Engineer: The target is an antibiotic biosynthesis monooxygenase from Gammaproteobacteria.

Target sequence: MLTIIARPTVDPTQLEKVKAAMLELVMQSRQEEGCLFYELHQDKQQSNRFVFVETWQNKALWKQHMEGEAIRTFNEKISGAIIGFELQEMTKIA

Starting nanobody: QVQLVESGGGLVQVGGSLRLSCVVSGSDFDIYWVGWYRQAPGKRREMVADIGGRGRAYYAGSVKGRFTISRDNAKKTSYLQMNNVKPEDTGVYYCRLSFFIDYWGQGTQVTVSS

Folding the sequences together gives this model.
């Protein structure tokens, strides 16, 4: 099993557009092969900071997601609107 | 550091062919979409083609059937094969690597002459 943590920081002037695109990405990604869990969280104090929490059956299926239409469409919608980004590949240990 | 270097631009006659290359360093290349964009003088940068890590490709209508995007993940390189070029294909061609954040190359000039 693979856990993905993705932490985008959004340009505050484009927040509503990006949030809408992120919500659409979550809905589409939950239907994909190998997606076991896919959530989006918004920071309570800095509303332009988000966290995706994802669990995938394996890395190959996560790479399939990364190459899929949902990600492609998302990247086009949010182009230029992300001002910070971190990604971690993790193993669930508890 | 992620770096993208385009090459292969130059002067080409109408109806001719040209192959552009984009070499990427400093990233896990095979998980990113790679795009080719172009900008003509006085116009906005526009998408030409993009390609997913497993090779699924998309094209702008103006180049469909004439241009082919490809990638070689082992060489961390994307290619844009330009066939049957037209005057409107003149511009600076940019490579884009994207996942949330965008990385851009500096561009390579393509000039189509009669």
């Amino acid at each position: 099993m693979l856990t993905i943590i993705a932490r985008p920081t959004v340009d505050p002037t484009q927040l509503e557009k990006v949030k809408a695109a992120m919500l659409e990405l979550v809905m589409q990604s939950r239907q994909e092969e190998g997606c076991l869990f896919y959530e989006l969280h918004q920071d309570k104090q800095q509303s332009n900071r988000f966290v995706f929490v994802e669990t995938w059956q394996n890395k190959a299926l996560w790479k399939q997601h990364m190459e899929g239409e949902a990600i492609r469409t998302f990247n086009e919608k949010i182009s230029g609107a992300i001002i910070g980004f971190e990604l971690q590949e993790m193993t669930k240990i508890a | 550091q992620v770096q993208l270097v385009e090459s292969g631009g130059g002067l080409v006659q109408v109806g001719g062919s040209l192959r552009l290359s984009c070499v990427v360093s400093g990233s896990d290349f095979d998980i990113y979409w790679v795009g080719w964009y172009r900008q003509a003088p006085g116009k906005r940068r526009e998408m030409v083609a993009d390609i997913g890590g497993r090779g699924r490709a998309y094209y702008a209508g103006s180049v469909k059937g004439r241009f082919t995007i490809s990638r070689d993940n082992a060489k961390k390189t994307s290619y844009l094969q330009m066939n049957n070029v037209k005057p409107e294909d003149t511009g600076v061609y940019y490579c884009r690597l994207s996942f949330f954040i965008d990385y851009w190359g500096q561009g390579t000039q393509v000039t189509v002459s009669s």

Analyst: All structures and binding effects here are predicted by computation, not measured.

Engineer: The first step is R54P/F99L, numbering sequentially along the nanobody. In CDR2, R54 forms a salt bridge and a backbone hydrogen bond with target E67. In CDR3, F99 rests against target M66, I71, F85 and L87. What happens?

Analyst: Predicted affinity falls, so the start remains the parent sequence. Proline touches target E67 but loses both polar bonds, while leucine reaches only target M66 and F85. Either loss could be responsible.

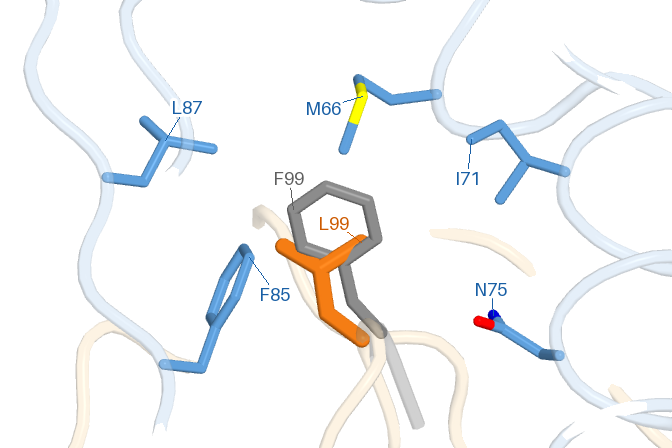
F99L beside target M66, I71, F85 and L87, with the old side chain gray, the new one orange and target residues blue. Here and below, any dashes link polar atoms that lie close in one sampled model; the text goes by what most predictions agree on, which may be fewer bonds.

Engineer: Binder F100 sits among target P8, F52, F74, I82 and F85, with a backbone hydrogen bond to N75. What about F100M?

Analyst: It lowers predicted affinity and is dropped. Methionine keeps those contacts except target I82. A flexible chain probably fills this aromatic pocket less well than a ring.

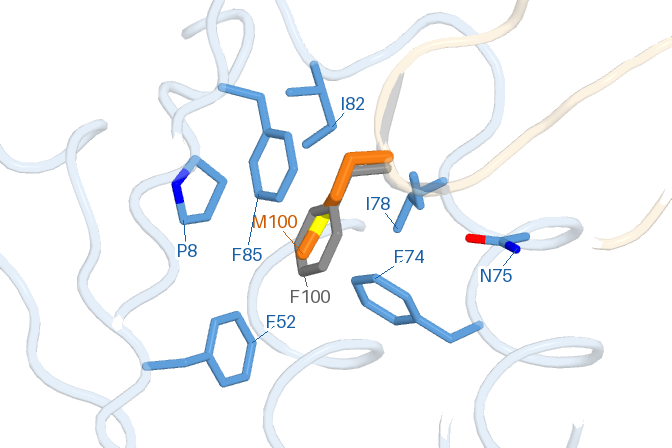
F100M among target P8, F52, F74, I82 and F85.

Engineer: And F99M, replacing the ring against target M66, I71, F85 and L87?

Analyst: Predicted affinity is about the same, so the parent sequence stays. Methionine loses only target I71, suggesting that this hydrophobic patch does not require a ring.

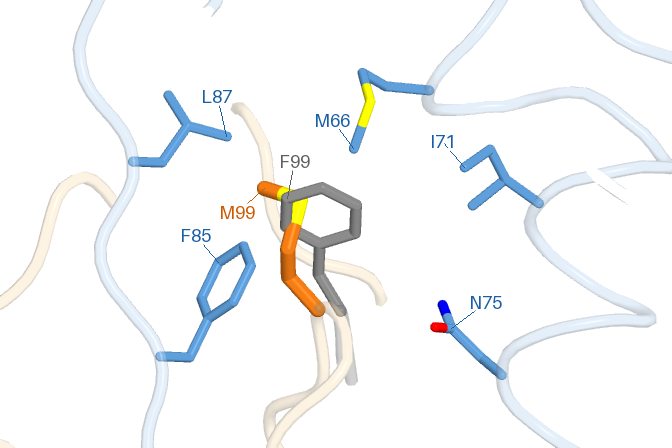
F99M near target M66, I71, F85 and L87.

Engineer: Next is R54K/S98V. R54 pairs with target E67, and S98 in CDR3 just grazes target N75.

Analyst: There is little change in predicted affinity, and neither is kept. Lysine retains the packing and backbone bond with target E67 but not the salt bridge, while valine settles against target N75. The two may be neutral or may cancel out.

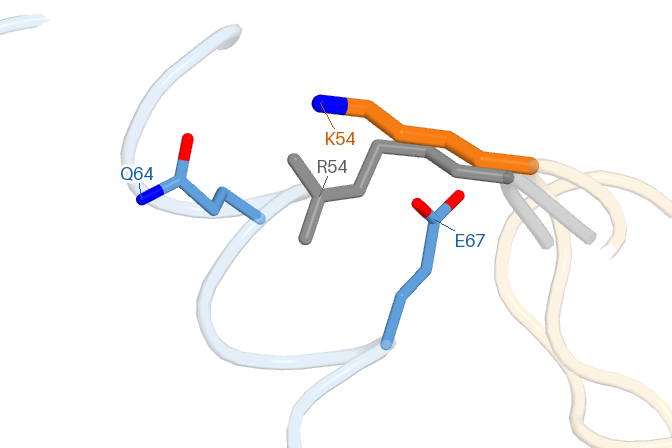
R54K beside target Q64 and E67.

Engineer: What about S98V/D102E? S98 hardly reaches target N75, and D102, also in CDR3, hydrogen-bonds to target S79.

Analyst: Predicted affinity rises sharply, and this becomes the parent sequence. V98 lies against target N75. E102 keeps the bond to target S79, packs against it and adds a hydrogen bond to the backbone of G80. Binder G55 and R56 also gain backbone bonds to target E67. Glutamate's extra reach plausibly helps, though neither substitution is tested alone.

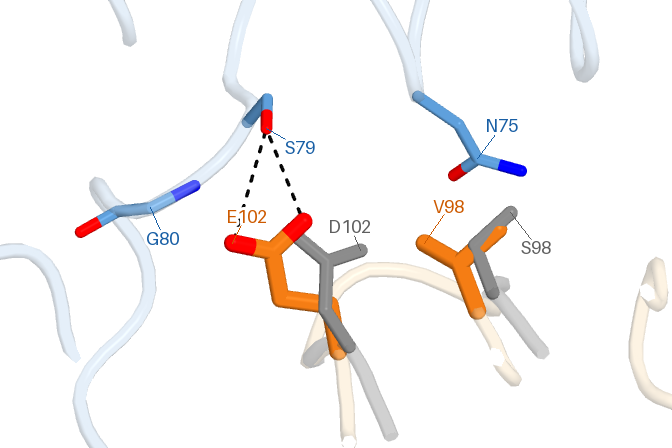
D102E and S98V with target N75, S79 and G80.

Engineer: Now G53P/F100S. G53 in CDR2 skims target E67, and F100 occupies the aromatic pocket.

Analyst: Predicted affinity drops, and both are discarded. Proline gains contact with target E67, but serine keeps only target F85 and the backbone bond to N75. The vacated pocket is the likelier cause, though proline may contribute.

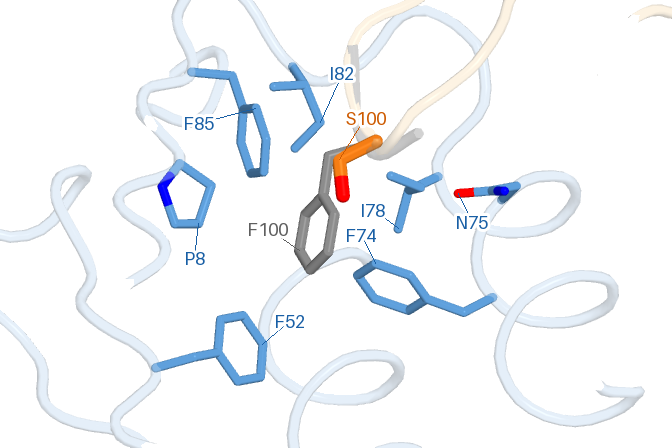
F100S among target P8, F52, F74, N75 and F85.

Engineer: How does F100W do, enlarging the ring that touches target P8, F52, F74, I82 and F85?

Analyst: Predicted affinity falls, so F100 stays. Tryptophan keeps those neighbors and reaches target M22, but the backbone bond to target N75 disappears, as does binder R56's to target E67. The bulkier ring may displace the loop.

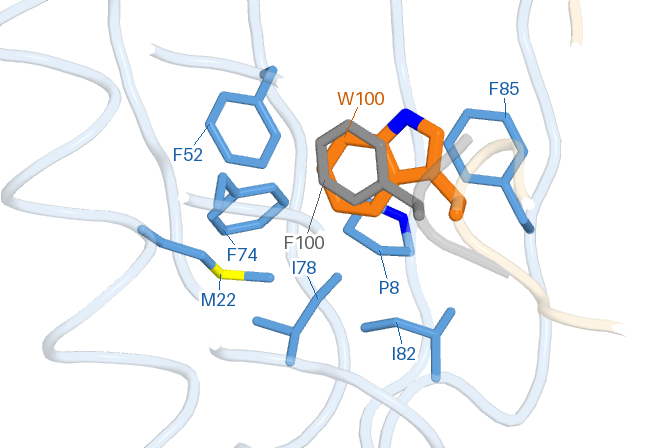
F100W among target P8, M22, F52, F74 and F85.

Engineer: E102L replaces the glutamate bonded to target S79 and the G80 backbone. What follows?

Analyst: A steep fall in predicted affinity, so E102 remains. No reliable binding arrangement emerges, leaving the new contacts unknown. Leucine's side chain cannot form hydrogen bonds, which may remove an anchor.

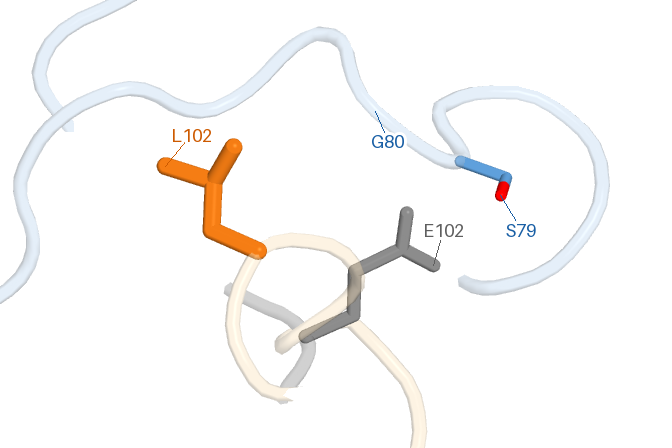
E102L laid onto the earlier design's pose, beside target S79 and G80.

Engineer: The next step is G52A/Y58H, in CDR2. Binder G52 brushes target E67, while Y58 hydrogen-bonds to target E69 and leans on R72.

Analyst: Predicted affinity rises, and both join the parent sequence. Alanine's methyl meets target E67. Histidine stays against target R72 without the E69 bond, and binder G55 and R56 lose their backbone bonds to target E67. Closer packing or a stiffer loop might outweigh those losses, but the contacts do not settle it.

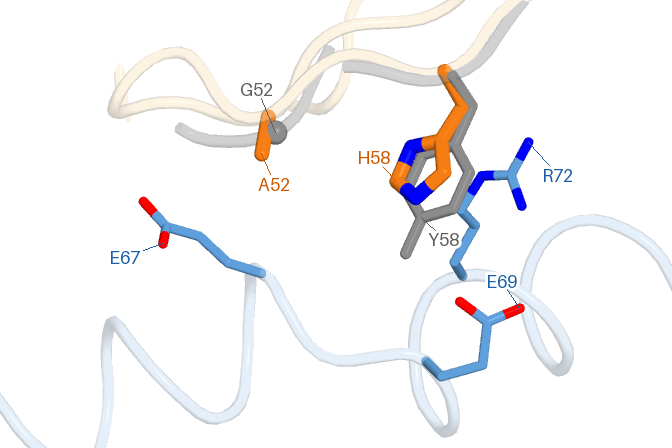
Y58H and G52A with target E67, E69 and R72.

Engineer: What does E102Y do, exchanging the partner of target S79 and G80 for a ring with a hydroxyl?

Analyst: Predicted affinity falls a long way, and the parent sequence stands. The binder shifts, with tyrosine against target I83 and G84. Binder D30 gains a salt bridge to target K63, but binder Y37 and R96 lose their bonds to target E76. Like leucine, tyrosine apparently cannot replace glutamate's hold on this loop.

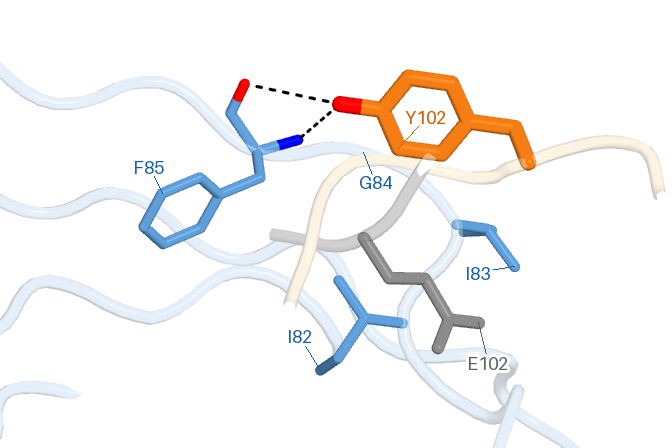
E102Y near target I82, I83, G84 and F85, with the old binder laid onto the new pose.

Engineer: And R54Y? The arginine now touches target K63 as well as bonding to E67.

Analyst: Predicted affinity holds roughly level, and R54 stays. Tyrosine preserves the packing and backbone bond, so the salt bridge seems dispensable.

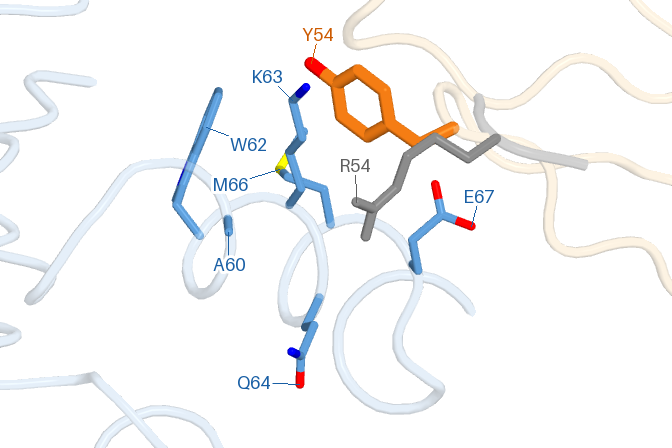
R54Y near target K63, Q64 and E67.

Engineer: Binder H58 lies against target R72. What about H58W?

Analyst: That reduces predicted affinity and is not kept. Tryptophan also lies against target R72, so the contacts offer no explanation, though its bulk may fit poorly.

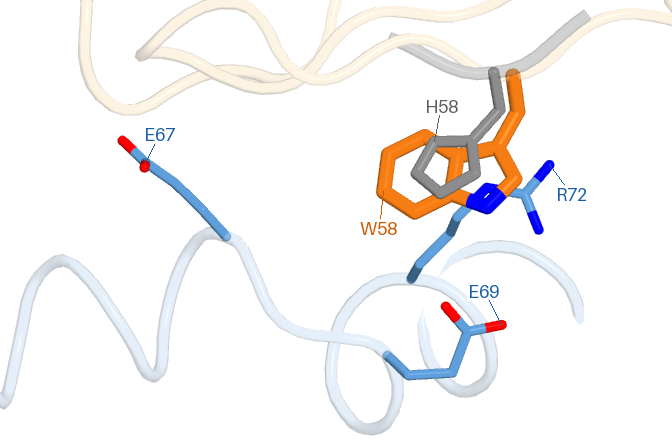
H58W beside target E67, E69 and R72.

Engineer: Then H58Y/I101L. H58 touches target R72, and I101 in CDR3 touches target I82, G84 and F85.

Analyst: Predicted affinity declines, leaving the parent sequence unchanged. Both positions keep their neighbors, and leucine adds target I83. However, binder F99 loses target I71, and binder F100 loses its backbone bond to target N75. Leucine's different branching may disturb CDR3, but its effect is not separated from tyrosine's.

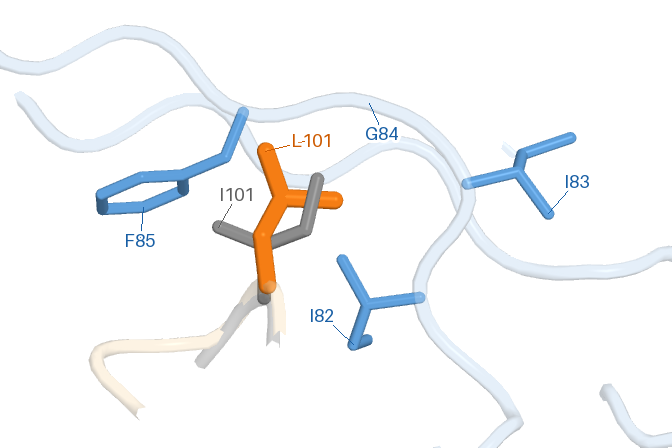
I101L along target I82, I83, G84 and F85.

Engineer: What about F99L alone, replacing the ring against target M66, I71, F85 and L87?

Analyst: Predicted affinity goes up, and L99 enters the parent sequence. Leucine touches only target M66 and F85, but binder F100 now reaches target L25. A smaller neighbor may let that ring seat better. This points to R54P as the first step's problem, although the parent sequence has since changed.

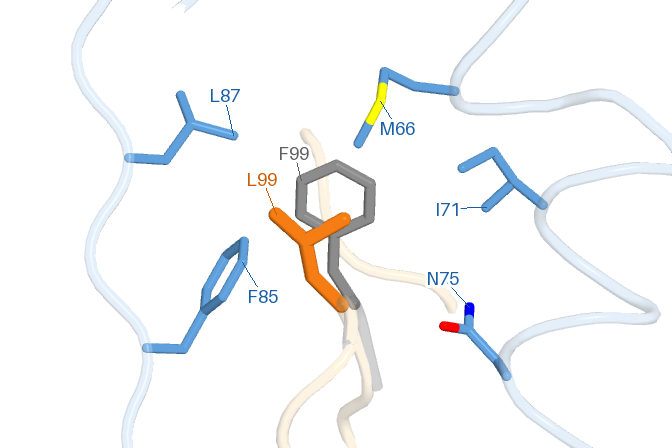
F99L beside target M66, I71, F85 and L87.

Engineer: Next is A52S/I101L. Binder A52 meets target E67, and I101 lies along target I82, G84 and F85.

Analyst: The pair lowers predicted affinity and is set aside. Serine still meets target E67, while leucine trades target G84 for I83. Binder F100 loses target L25 and I82, and binder R54 loses its backbone bond to target E67. Both steps containing I101L disturb F100, which casts suspicion on leucine without isolating it.

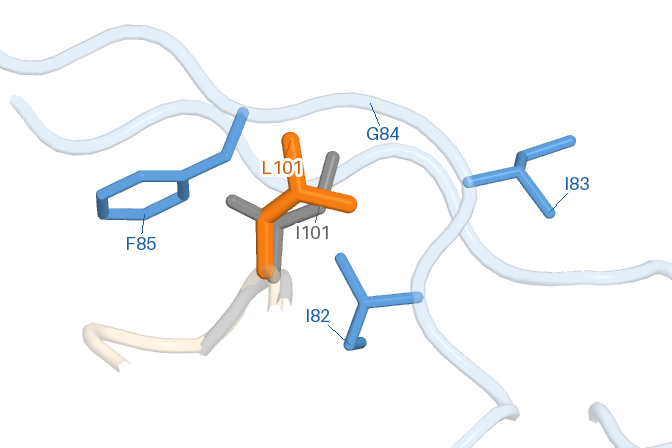
I101L beside target I82, I83, G84 and F85.

Engineer: And D50Y/L99N? D50 in CDR2 forms a salt bridge with target R72 but sits near the like-charged E76. L99 touches target M66 and F85.

Analyst: Predicted affinity falls heavily, and neither is adopted. Tyrosine touches target R72 without the charge pairing, asparagine scarcely reaches the hydrophobic patch, and binder H58 loses target R72 and a hydrogen bond it has by now formed with E69. Either substitution could be costly.

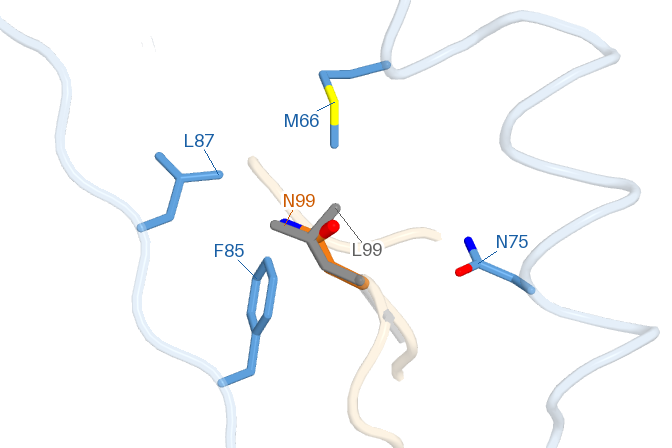
L99N near target M66, N75, F85 and L87.

Engineer: Which design is best overall?

Analyst: The one carrying G52A/Y58H/S98V/F99L/D102E, with a confidently modelled interface and predicted affinity far above the start.

Final sequence: QVQLVESGGGLVQVGGSLRLSCVVSGSDFDIYWVGWYRQAPGKRREMVADIAGRGRAHYAGSVKGRFTISRDNAKKTSYLQMNNVKPEDTGVYYCRLVLFIEYWGQGTQVTVSS

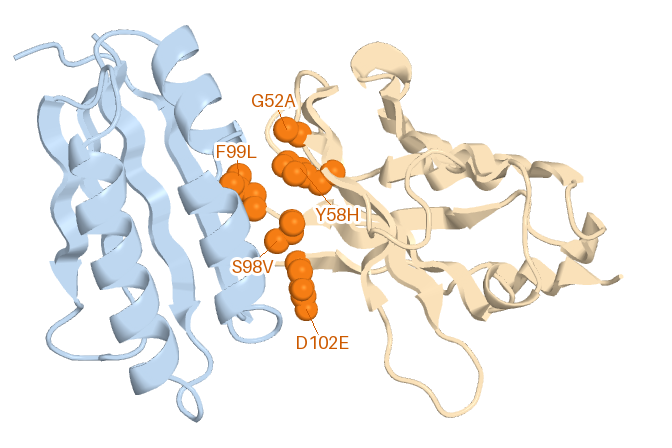
The final complex, with the target pale blue, the binder pale orange and side chains differing from the start as orange spheres.

Engineer: What does this target want from a binder?

Analyst: The predictions favor a CDR3 with two anchors: phenylalanine at 100 in the aromatic pocket, and glutamate at 102 bonding to target S79 and G80. Around them they favor a modest hydrophobic side chain, leucine, at 99 and, less certainly, valine at 98 and isoleucine at 101.

The best design also pairs binder D50 with target R72, and binder Y37 and R96 with target E76, while binder W33 bonds to the target's M66 backbone, though none of these is varied alone. Binder A52 and H58 are favored together, and position 54 tolerates losing its charge.

The predictions argue against methionine or tryptophan at 100, leucine or tyrosine at 102, and tryptophan at 58. On evidence from paired substitutions only, they also discourage proline at 54, leucine at 101, and small polar side chains at 99 or 100.